Engineer: The target is a (2Fe-2S)-binding protein from Cyanobacteriota.

Target sequence: MTFQHPSSSPSPSSPSSHPPISPSISLHFPNTDYPAIAVDPHQPLYANLTLHNSPILFGCRTGICGTCLVAATGDMLSADADEQEVLDILAPHCPTVRLACQIHAIGDLTLTPLQQNPS

Starting minibinder: PKMLEALKEIKKDPELYDFFLMLIEMSGAEEAHYDFLDQYGEAAVEVFRIRLRKYKEDPSYLYRLFNQ

Modelled complex:
């Protein structure tokens, strides 16, 4: 079984109903040692991002805390008014800042963590 | 440390402290909340104040945070 051939044509109940995966999107982490990775855009970013494959910290993974602040560009839903009010407090004057745990990706993203050096 | 000072500020307002504890209970992410206070200090306290205000104005706000 391979995931590159969604061409099966079942006659019975679901014509080609099993694309093996949704189209993945690429997440890029410039100015870090982390290579770009492919993730499922139908899942929240934290479902596929770990300390081993990304520079982004996801403290609570529920969107409550602000540990996941990133500069984000690319194809994503806009921050809603509630998120934006929090962003104005945590990262004023930073127009590309998002809470990574709240990002709904539509396509490829470039993500740069904002709080990577508490020293 | 910033966490202890931020937590002290939260505790000055009992309603805010109760809300902070409620968020921890609902999320199951206690350490993440303390880490947030430690990373952001007074800014984190202000975020909790904003979230309490929004919750009091519209209780469905928390469902939107937890359930998208």
């Amino acid at each position: 079984m391979t995931f590159q051939h969604p061409s099966s044509s079942p006659s019975p109940s679901s014509p080609s109903s099993h694309p093996p995966i949704s189209p993945s999107i690429s997440l890029h982490f410039p100015n870090t040692d982390y290579p770009a990775i492919a993730v499922d855009p139908h899942q929240p970013l934290y479902a596929n991002l770990t300390l081993h494959n990304s520079p982004i910290l996801f403290g609570c993974r529920t969107g409550i805390c602000g540990t996941c602040l990133v500069a984000a560009t690319g194809d994503m839903l806009s921050a809603d008014a509630d998120e934006q009010e929090v962003l104005d407090i945590l990262a004023p004057h930073c127009p590309t800042v998002r809470l990574a745990c709240q990002i709904h990706a539509i396509g490829d993203l470039t993500l740069t963590p904002l709080q990577q050096n508490p020293s | 440390p910033k966490m202890l000072e931020a937590l002290k500020e939260i505790k000055k307002d009992p309603e805010l402290y109760d809300f902070f504890l409620m968020l921890i209970e609902m999320s199951g992410a206690e350490e993440a909340h303390y880490d947030f206070l430690d990373q952001y200090g007074e800014a984190a306290v202000e975020v909790f104040r904003i979230r309490l205000r929004k919750y009091k104005e519209d209780p469905s706000y928390l469902y939107r945070l937890f359930n998208q």

Analyst: Every structure and effect described here comes from prediction, not measurement.

Engineer: The first mutant changes binder tyrosine 61 to arginine and leucine 65 to lysine, both in helix 5. Tyr61 lies against target Asp82, and Leu65 against target Ile64. What happens?

Analyst: The prediction is essentially unchanged, so the starting design remains the incumbent, the best so far. Arg61 forms a salt bridge with Asp82, while Lys65 shifts to target Thr62. The new charge pair may just offset the lost hydrophobic contact.

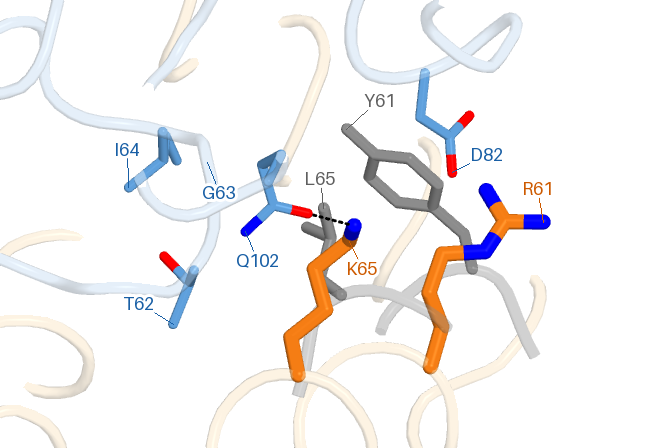
Tyrosine 61 to arginine and leucine 65 to lysine, with old side chains gray, new ones orange, and target residues including Thr62, Ile64 and Asp82 blue. Dashes in these pictures mark polar contacts in a single prediction; a bond that most other predictions lack is treated as absent in the text.

Engineer: What about alanine 29 to leucine with phenylalanine 36 to glycine? Ala29, in a binder loop, meets target Cys60. Phe36, in helix 3, covers target Cys65, Gly66 and Leu90.

Analyst: That is a large predicted loss. The binder can no longer be placed reliably, so there are no new contacts to interpret. Glycine removes the ring and tends to destabilize helices, but either mutation could be responsible.

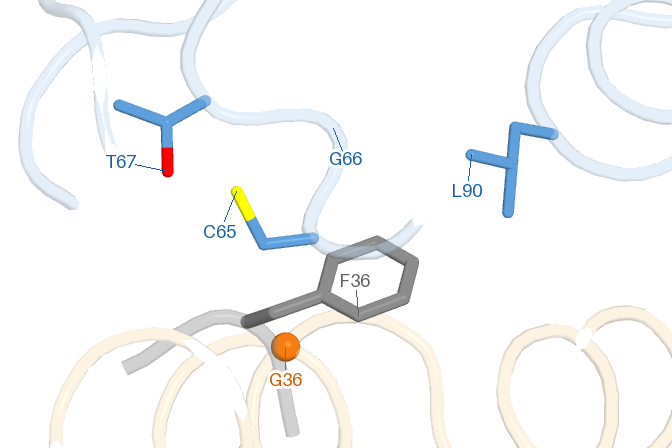
Phenylalanine 36 to glycine, with target Cys65, Gly66 and Leu90.

Engineer: Next come arginine 51 to lysine and glutamine 68 to histidine. In helix 4, Arg51 rests on target Ile64 and hydrogen-bonds to the target backbone at Gly63 and Ile64. The binder's terminal Gln68 grazes target Cys101.

Analyst: The predicted effect is positive, and this becomes the incumbent. Lys51 keeps the Ile64 contact without the hydrogen bonds, and His68 brushes target Tyr46. Binder Phe36, Val47 and Phe48 now reach Ile64, though Phe66 leaves it. Closer hydrophobic packing may explain the gain, which belongs to the pair of mutations.

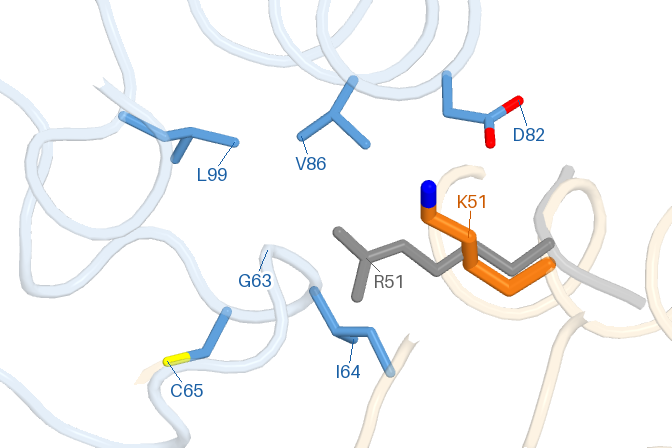
Arginine 51 to lysine, near target Gly63, Ile64 and Val86.

Engineer: And histidine 33 to phenylalanine, in helix 3? In the incumbent, His33 only skims target Cys60.

Analyst: It brings a predicted gain and is carried forward. Phe33 settles against target Cys60, Ile64 and Cys65. A nonpolar ring probably suits this hydrophobic stretch of loop better than the smaller, polar imidazole.

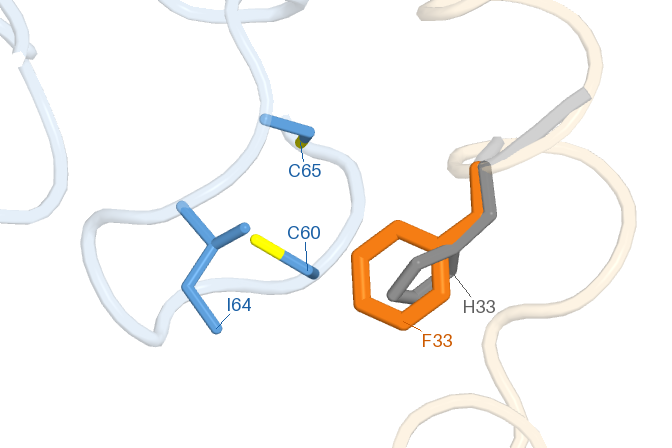
Histidine 33 to phenylalanine, beside target Cys60, Ile64 and Cys65.

Engineer: In the same helix, take phenylalanine 36 to alanine and tyrosine 40 to serine. Phe36 contacts target Ile64, Cys65, Gly66 and Leu90. Tyr40 contacts target Gly66, Leu69 and Leu90 and hydrogen-bonds to Gln116.

Analyst: The predicted effect is negative. Ala36 retains only Cys65, and Ser40 hardly reaches Leu90. The short side chains presumably leave exposed a surface that the rings cover.

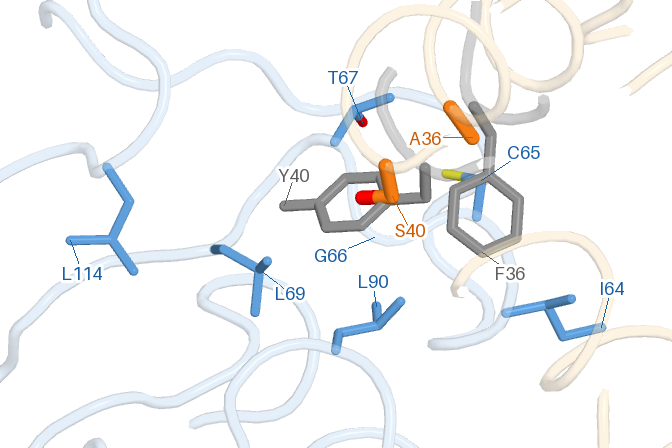
Phenylalanine 36 to alanine and tyrosine 40 to serine, facing target Cys65, Leu69 and Leu90.

Engineer: How about phenylalanine 48 to aspartate, in helix 4, with leucine 65 to asparagine? Both original residues lean on target Ile64.

Analyst: The predicted loss is large. Asp48 has no stable contact with the target, although Asn65 meets target Thr62 and Ile64. Binder Phe36 also loses Ile64. A charge beside this hydrophobic patch may be costly, but the asparagine could contribute too.

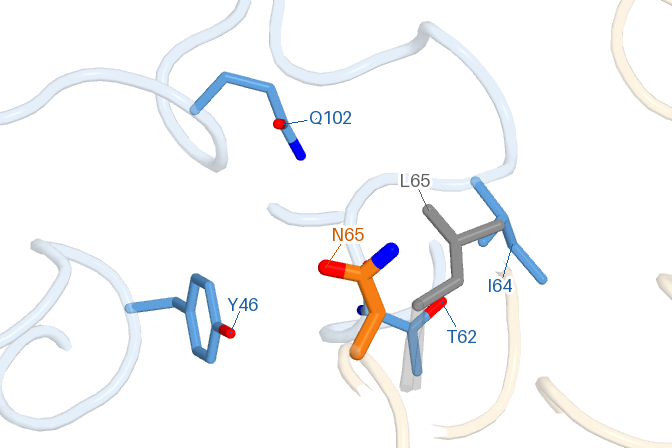
Leucine 65 to asparagine near target Thr62 and Ile64, with the old binder overlaid on the new pose.

Engineer: What does alanine 32 to serine do? Ala32 sits in helix 3, against target Gly59.

Analyst: The predicted effect is neutral, and the incumbent stays. Ser32 touches the same glycine, so the hydroxyl seems to fit without adding anything useful.

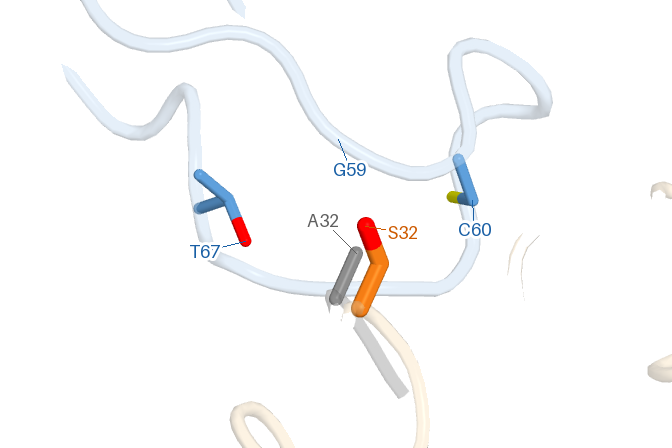
Alanine 32 to serine, with target Gly59, Cys60 and Thr67.

Engineer: And lysine 2 to arginine? Lys2, in helix 1, has no consistent partner on the target.

Analyst: No real change is predicted, so Lys2 remains. Arg2 finds no partner either, and exchanging positive side chains away from the interface probably matters little.

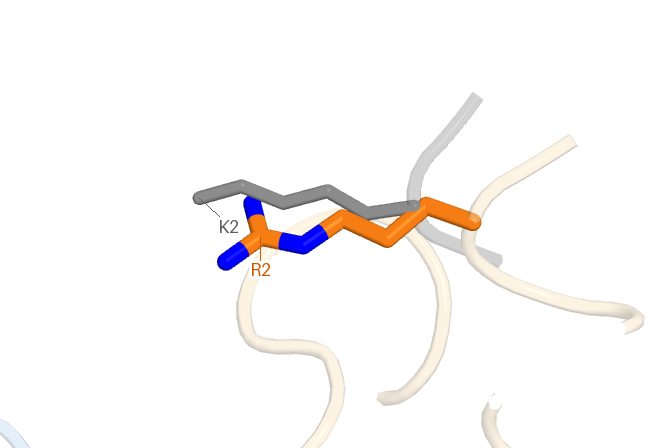
Lysine 2 to arginine, with no target residue close enough to draw.

Engineer: The next mutation is leucine 23 to tyrosine. Leu23 reaches from helix 2 to target Ile64.

Analyst: This gives a predicted loss. Tyr23 still touches Ile64 and adds a hydrogen bond to target Thr62, but binder Leu65 loses Ile64 and binder Ala29 loses target Cys60. The bulkier ring may disturb more packing than its hydrogen bond repays.

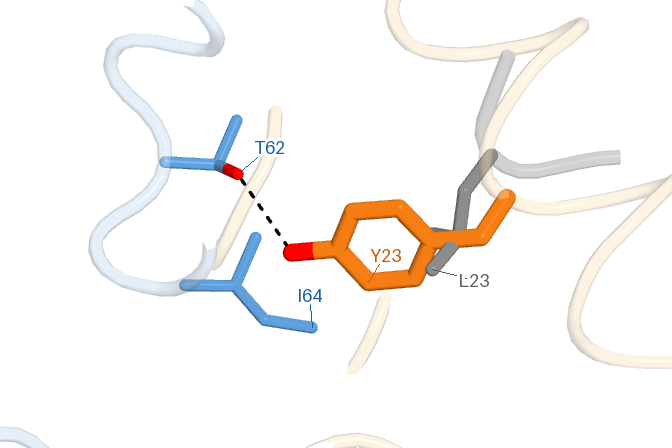
Leucine 23 to tyrosine, beside target Thr62 and Ile64.

Engineer: Consider phenylalanine 36 to tyrosine with lysine 54 to serine. Phe36 spans the target's Ile64 loop and Leu90, while Lys54, in helix 4, forms salt bridges with target Asp82 and Glu85.

Analyst: Together they have a negative predicted effect. Tyr36 preserves the ring's contacts and hydrogen-bonds to the Ile64 backbone, but Ser54 merely grazes Glu85. Losing the salt bridges is a plausible cause, though the tyrosine may carry its own cost.

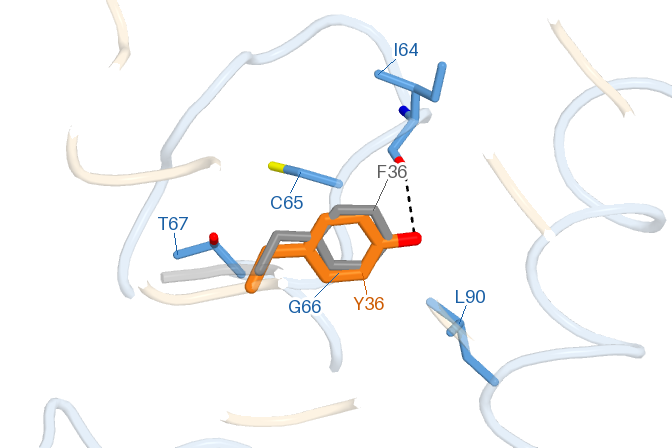
Phenylalanine 36 to tyrosine, among target Ile64, Cys65, Gly66 and Leu90.

Engineer: What about glutamate 46 to glutamine and phenylalanine 48 to leucine, both in helix 4? Glu46 lies against target Ile89, and Phe48 against target Ile64.

Analyst: A large predicted gain makes this the incumbent. Gln46 stays on Ile89, while Leu48 only brushes Ile64. Binder Gln39 now meets target Gln115, and binder Tyr61 hydrogen-bonds to target Asp82, although some packing elsewhere disappears. Removing a negative charge near the target's acidic helix may help, but the contacts don't explain the size of the gain or separate the mutations.

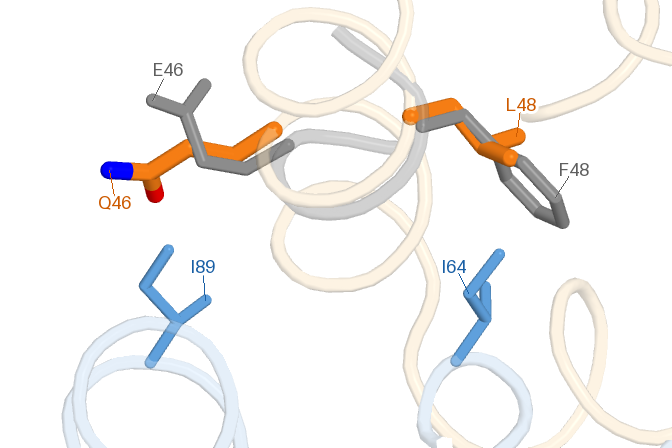
Glutamate 46 to glutamine and phenylalanine 48 to leucine, with target Ile64 and Ile89.

Engineer: Now take tyrosine 40 to aspartate. In this incumbent, Tyr40 lies over target Leu69 and Leu90 and hydrogen-bonds to target Gln115.

Analyst: The predicted effect is strongly negative. Asp40 holds no lasting contact, and the newly gained interactions of binder Gln39 and Tyr61 vanish. A short, charged side chain is probably a poor substitute for a ring covering leucines.

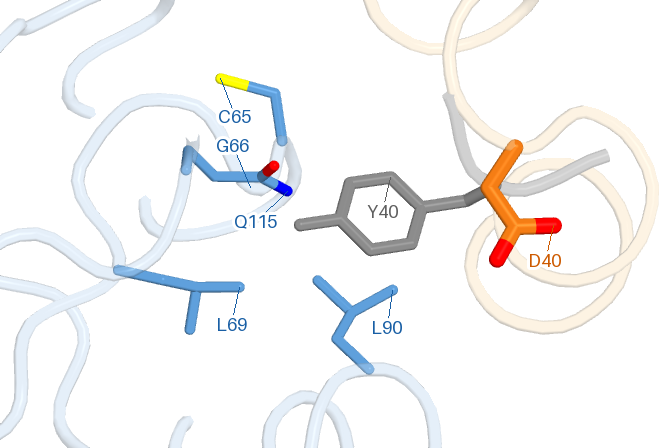
Tyrosine 40 to aspartate, near target Leu69, Leu90 and Gln115.

Engineer: How does phenylalanine 36 to lysine fare with leucine 65 to tyrosine? Phe36 now contacts target Ile64, Cys65 and Leu90, while Leu65 skims target Arg61, Thr62 and Ile64.

Analyst: That mutant shows a large predicted loss. Lys36 lies along target Cys65, Gly66 and Thr67, giving up Ile64 and Leu90, and Tyr65 meets target Thr62 and Gln102. Putting a charge in the ring's hydrophobic site is a likely cost, though it isn't isolated here.

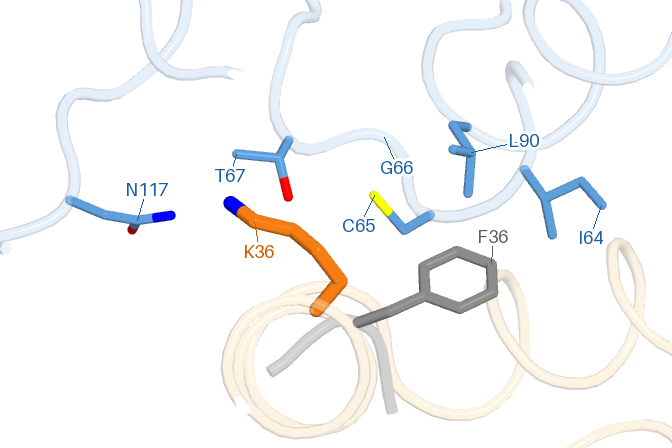
Phenylalanine 36 to lysine, with target Ile64, Cys65, Gly66, Thr67 and Leu90.

Engineer: From those same residues and contacts, what about phenylalanine 36 to leucine and leucine 65 to glutamine?

Analyst: Again the predicted effect is strongly negative. Leu36 keeps target Ile64, Cys65 and Leu90, and Gln65 touches target Thr62, so those contacts alone don't explain it. Binder Gln39 loses its contact and Tyr61 its hydrogen bond. Leucine may fill the site less fully than a ring, or the glutamine may contribute.

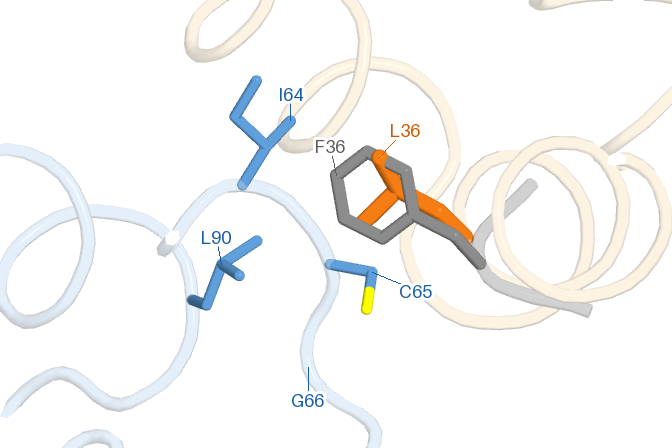
Phenylalanine 36 to leucine, against target Ile64, Cys65 and Leu90.

Engineer: Next are leucine 23 to alanine and glutamine 39 to phenylalanine. Leu23 touches target Ile64, and Gln39, in helix 3, touches target Gln115.

Analyst: The pair yields a predicted loss. Phe39 stays against Gln115, but Ala23 has no dependable target contact. That suggests reduced cover over Ile64 is the problem, without clearing the phenylalanine.

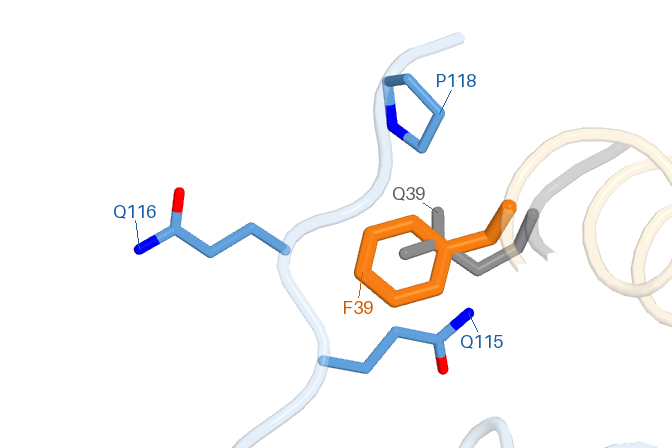
Glutamine 39 to phenylalanine, beside target Gln115, Gln116 and Pro118.

Engineer: And phenylalanine 36 to tryptophan with leucine 48 to alanine? Phe36 sits on target Ile64, Cys65 and Leu90, while Leu48 just reaches Ile64.

Analyst: A loss is predicted. Trp36 keeps Ile64 and Cys65 and hydrogen-bonds to the Ile64 backbone, but it leaves Leu90, and Ala48 makes no regular contact. The larger ring may fit less well, and the alanine may remove useful hydrophobic bulk.

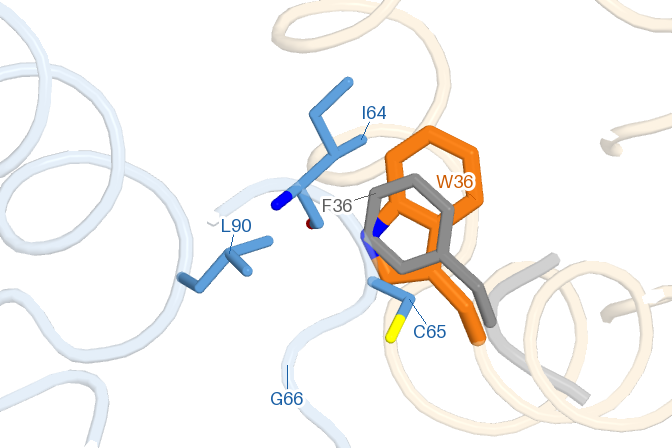
Phenylalanine 36 to tryptophan, near target Ile64, Cys65 and Leu90.

Engineer: What happens with glutamine 46 to asparagine? Gln46 rests against target Ile89.

Analyst: The prediction stays about level, so Gln46 is retained. Asn46 lets go of Ile89, while binder His68 gains contact with target Tyr46. The Ile89 contact from this position seems dispensable, which fits the idea that being uncharged matters more here.

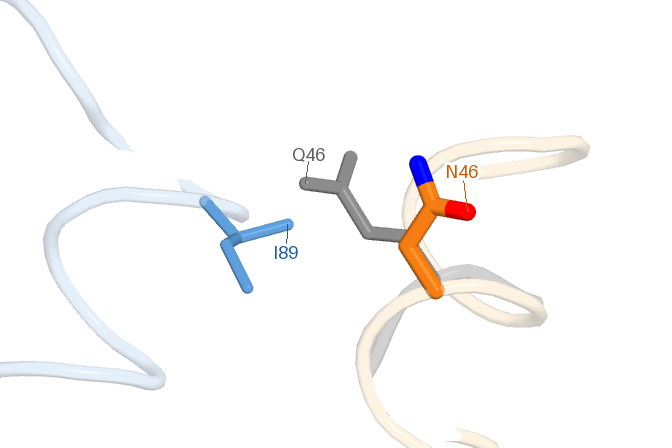
Glutamine 46 to asparagine, beside target Ile89.

Engineer: And alanine 29 to proline? Ala29, in the loop before helix 3, touches target Cys60.

Analyst: It produces a large predicted loss. Pro29 only grazes target Gly59, binder Phe33 loses target Ile64, and the binder's Gln39 contact and Tyr61 hydrogen bond disappear. Proline's restricted backbone may reshape the loop and shift the following helix.

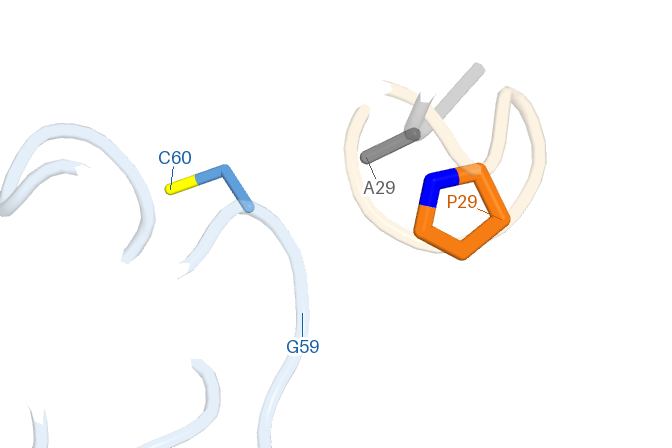
Alanine 29 to proline, with target Gly59 and Cys60.

Engineer: Which design is best overall?

Analyst: It is the incumbent carrying histidine 33 to phenylalanine, glutamate 46 to glutamine, phenylalanine 48 to leucine, arginine 51 to lysine and glutamine 68 to histidine. It shows a large predicted gain over the start, and its interface is modelled with confidence.

Final sequence: PKMLEALKEIKKDPELYDFFLMLIEMSGAEEAFYDFLDQYGEAAVQVLRIKLRKYKEDPSYLYRLFNH

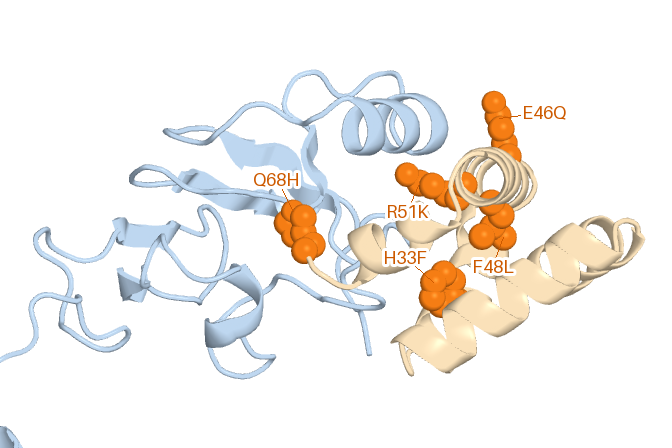
The whole final complex, with the target pale blue, the binder pale orange, and side chains that differ from the start as orange spheres.

Engineer: So what does this target want from a binder?

Analyst: The predictions favor hydrophobic cover over the target loop bearing Cys60, Ile64 and Cys65, extending to Leu69, Ile89 and Leu90. On the binder, that means phenylalanine at 33, tyrosine at 40, leucine at 23 and a small alanine at 29, each supported by a single mutation. Phe36 also looks central: every mutant replacing it gives a predicted loss, although each carries a second mutation.

Around that core, the favored binder has Val47 against target Ile89 and Leu90, Lys51 along target Ile64, Lys54 paired with target Asp82 and Glu85, and Tyr61 hydrogen-bonded to Asp82. A neutral amide at binder position 46 is favored together with leucine at 48.

The predictions argue against proline at 29, a bulky ring at 23, and charged or very short side chains in place of the residues covering the hydrophobic patch. An added hydrogen bond or salt bridge brings no predicted gain in the mutants that give up existing packing or charge pairs to place it at 23, 36 or 61.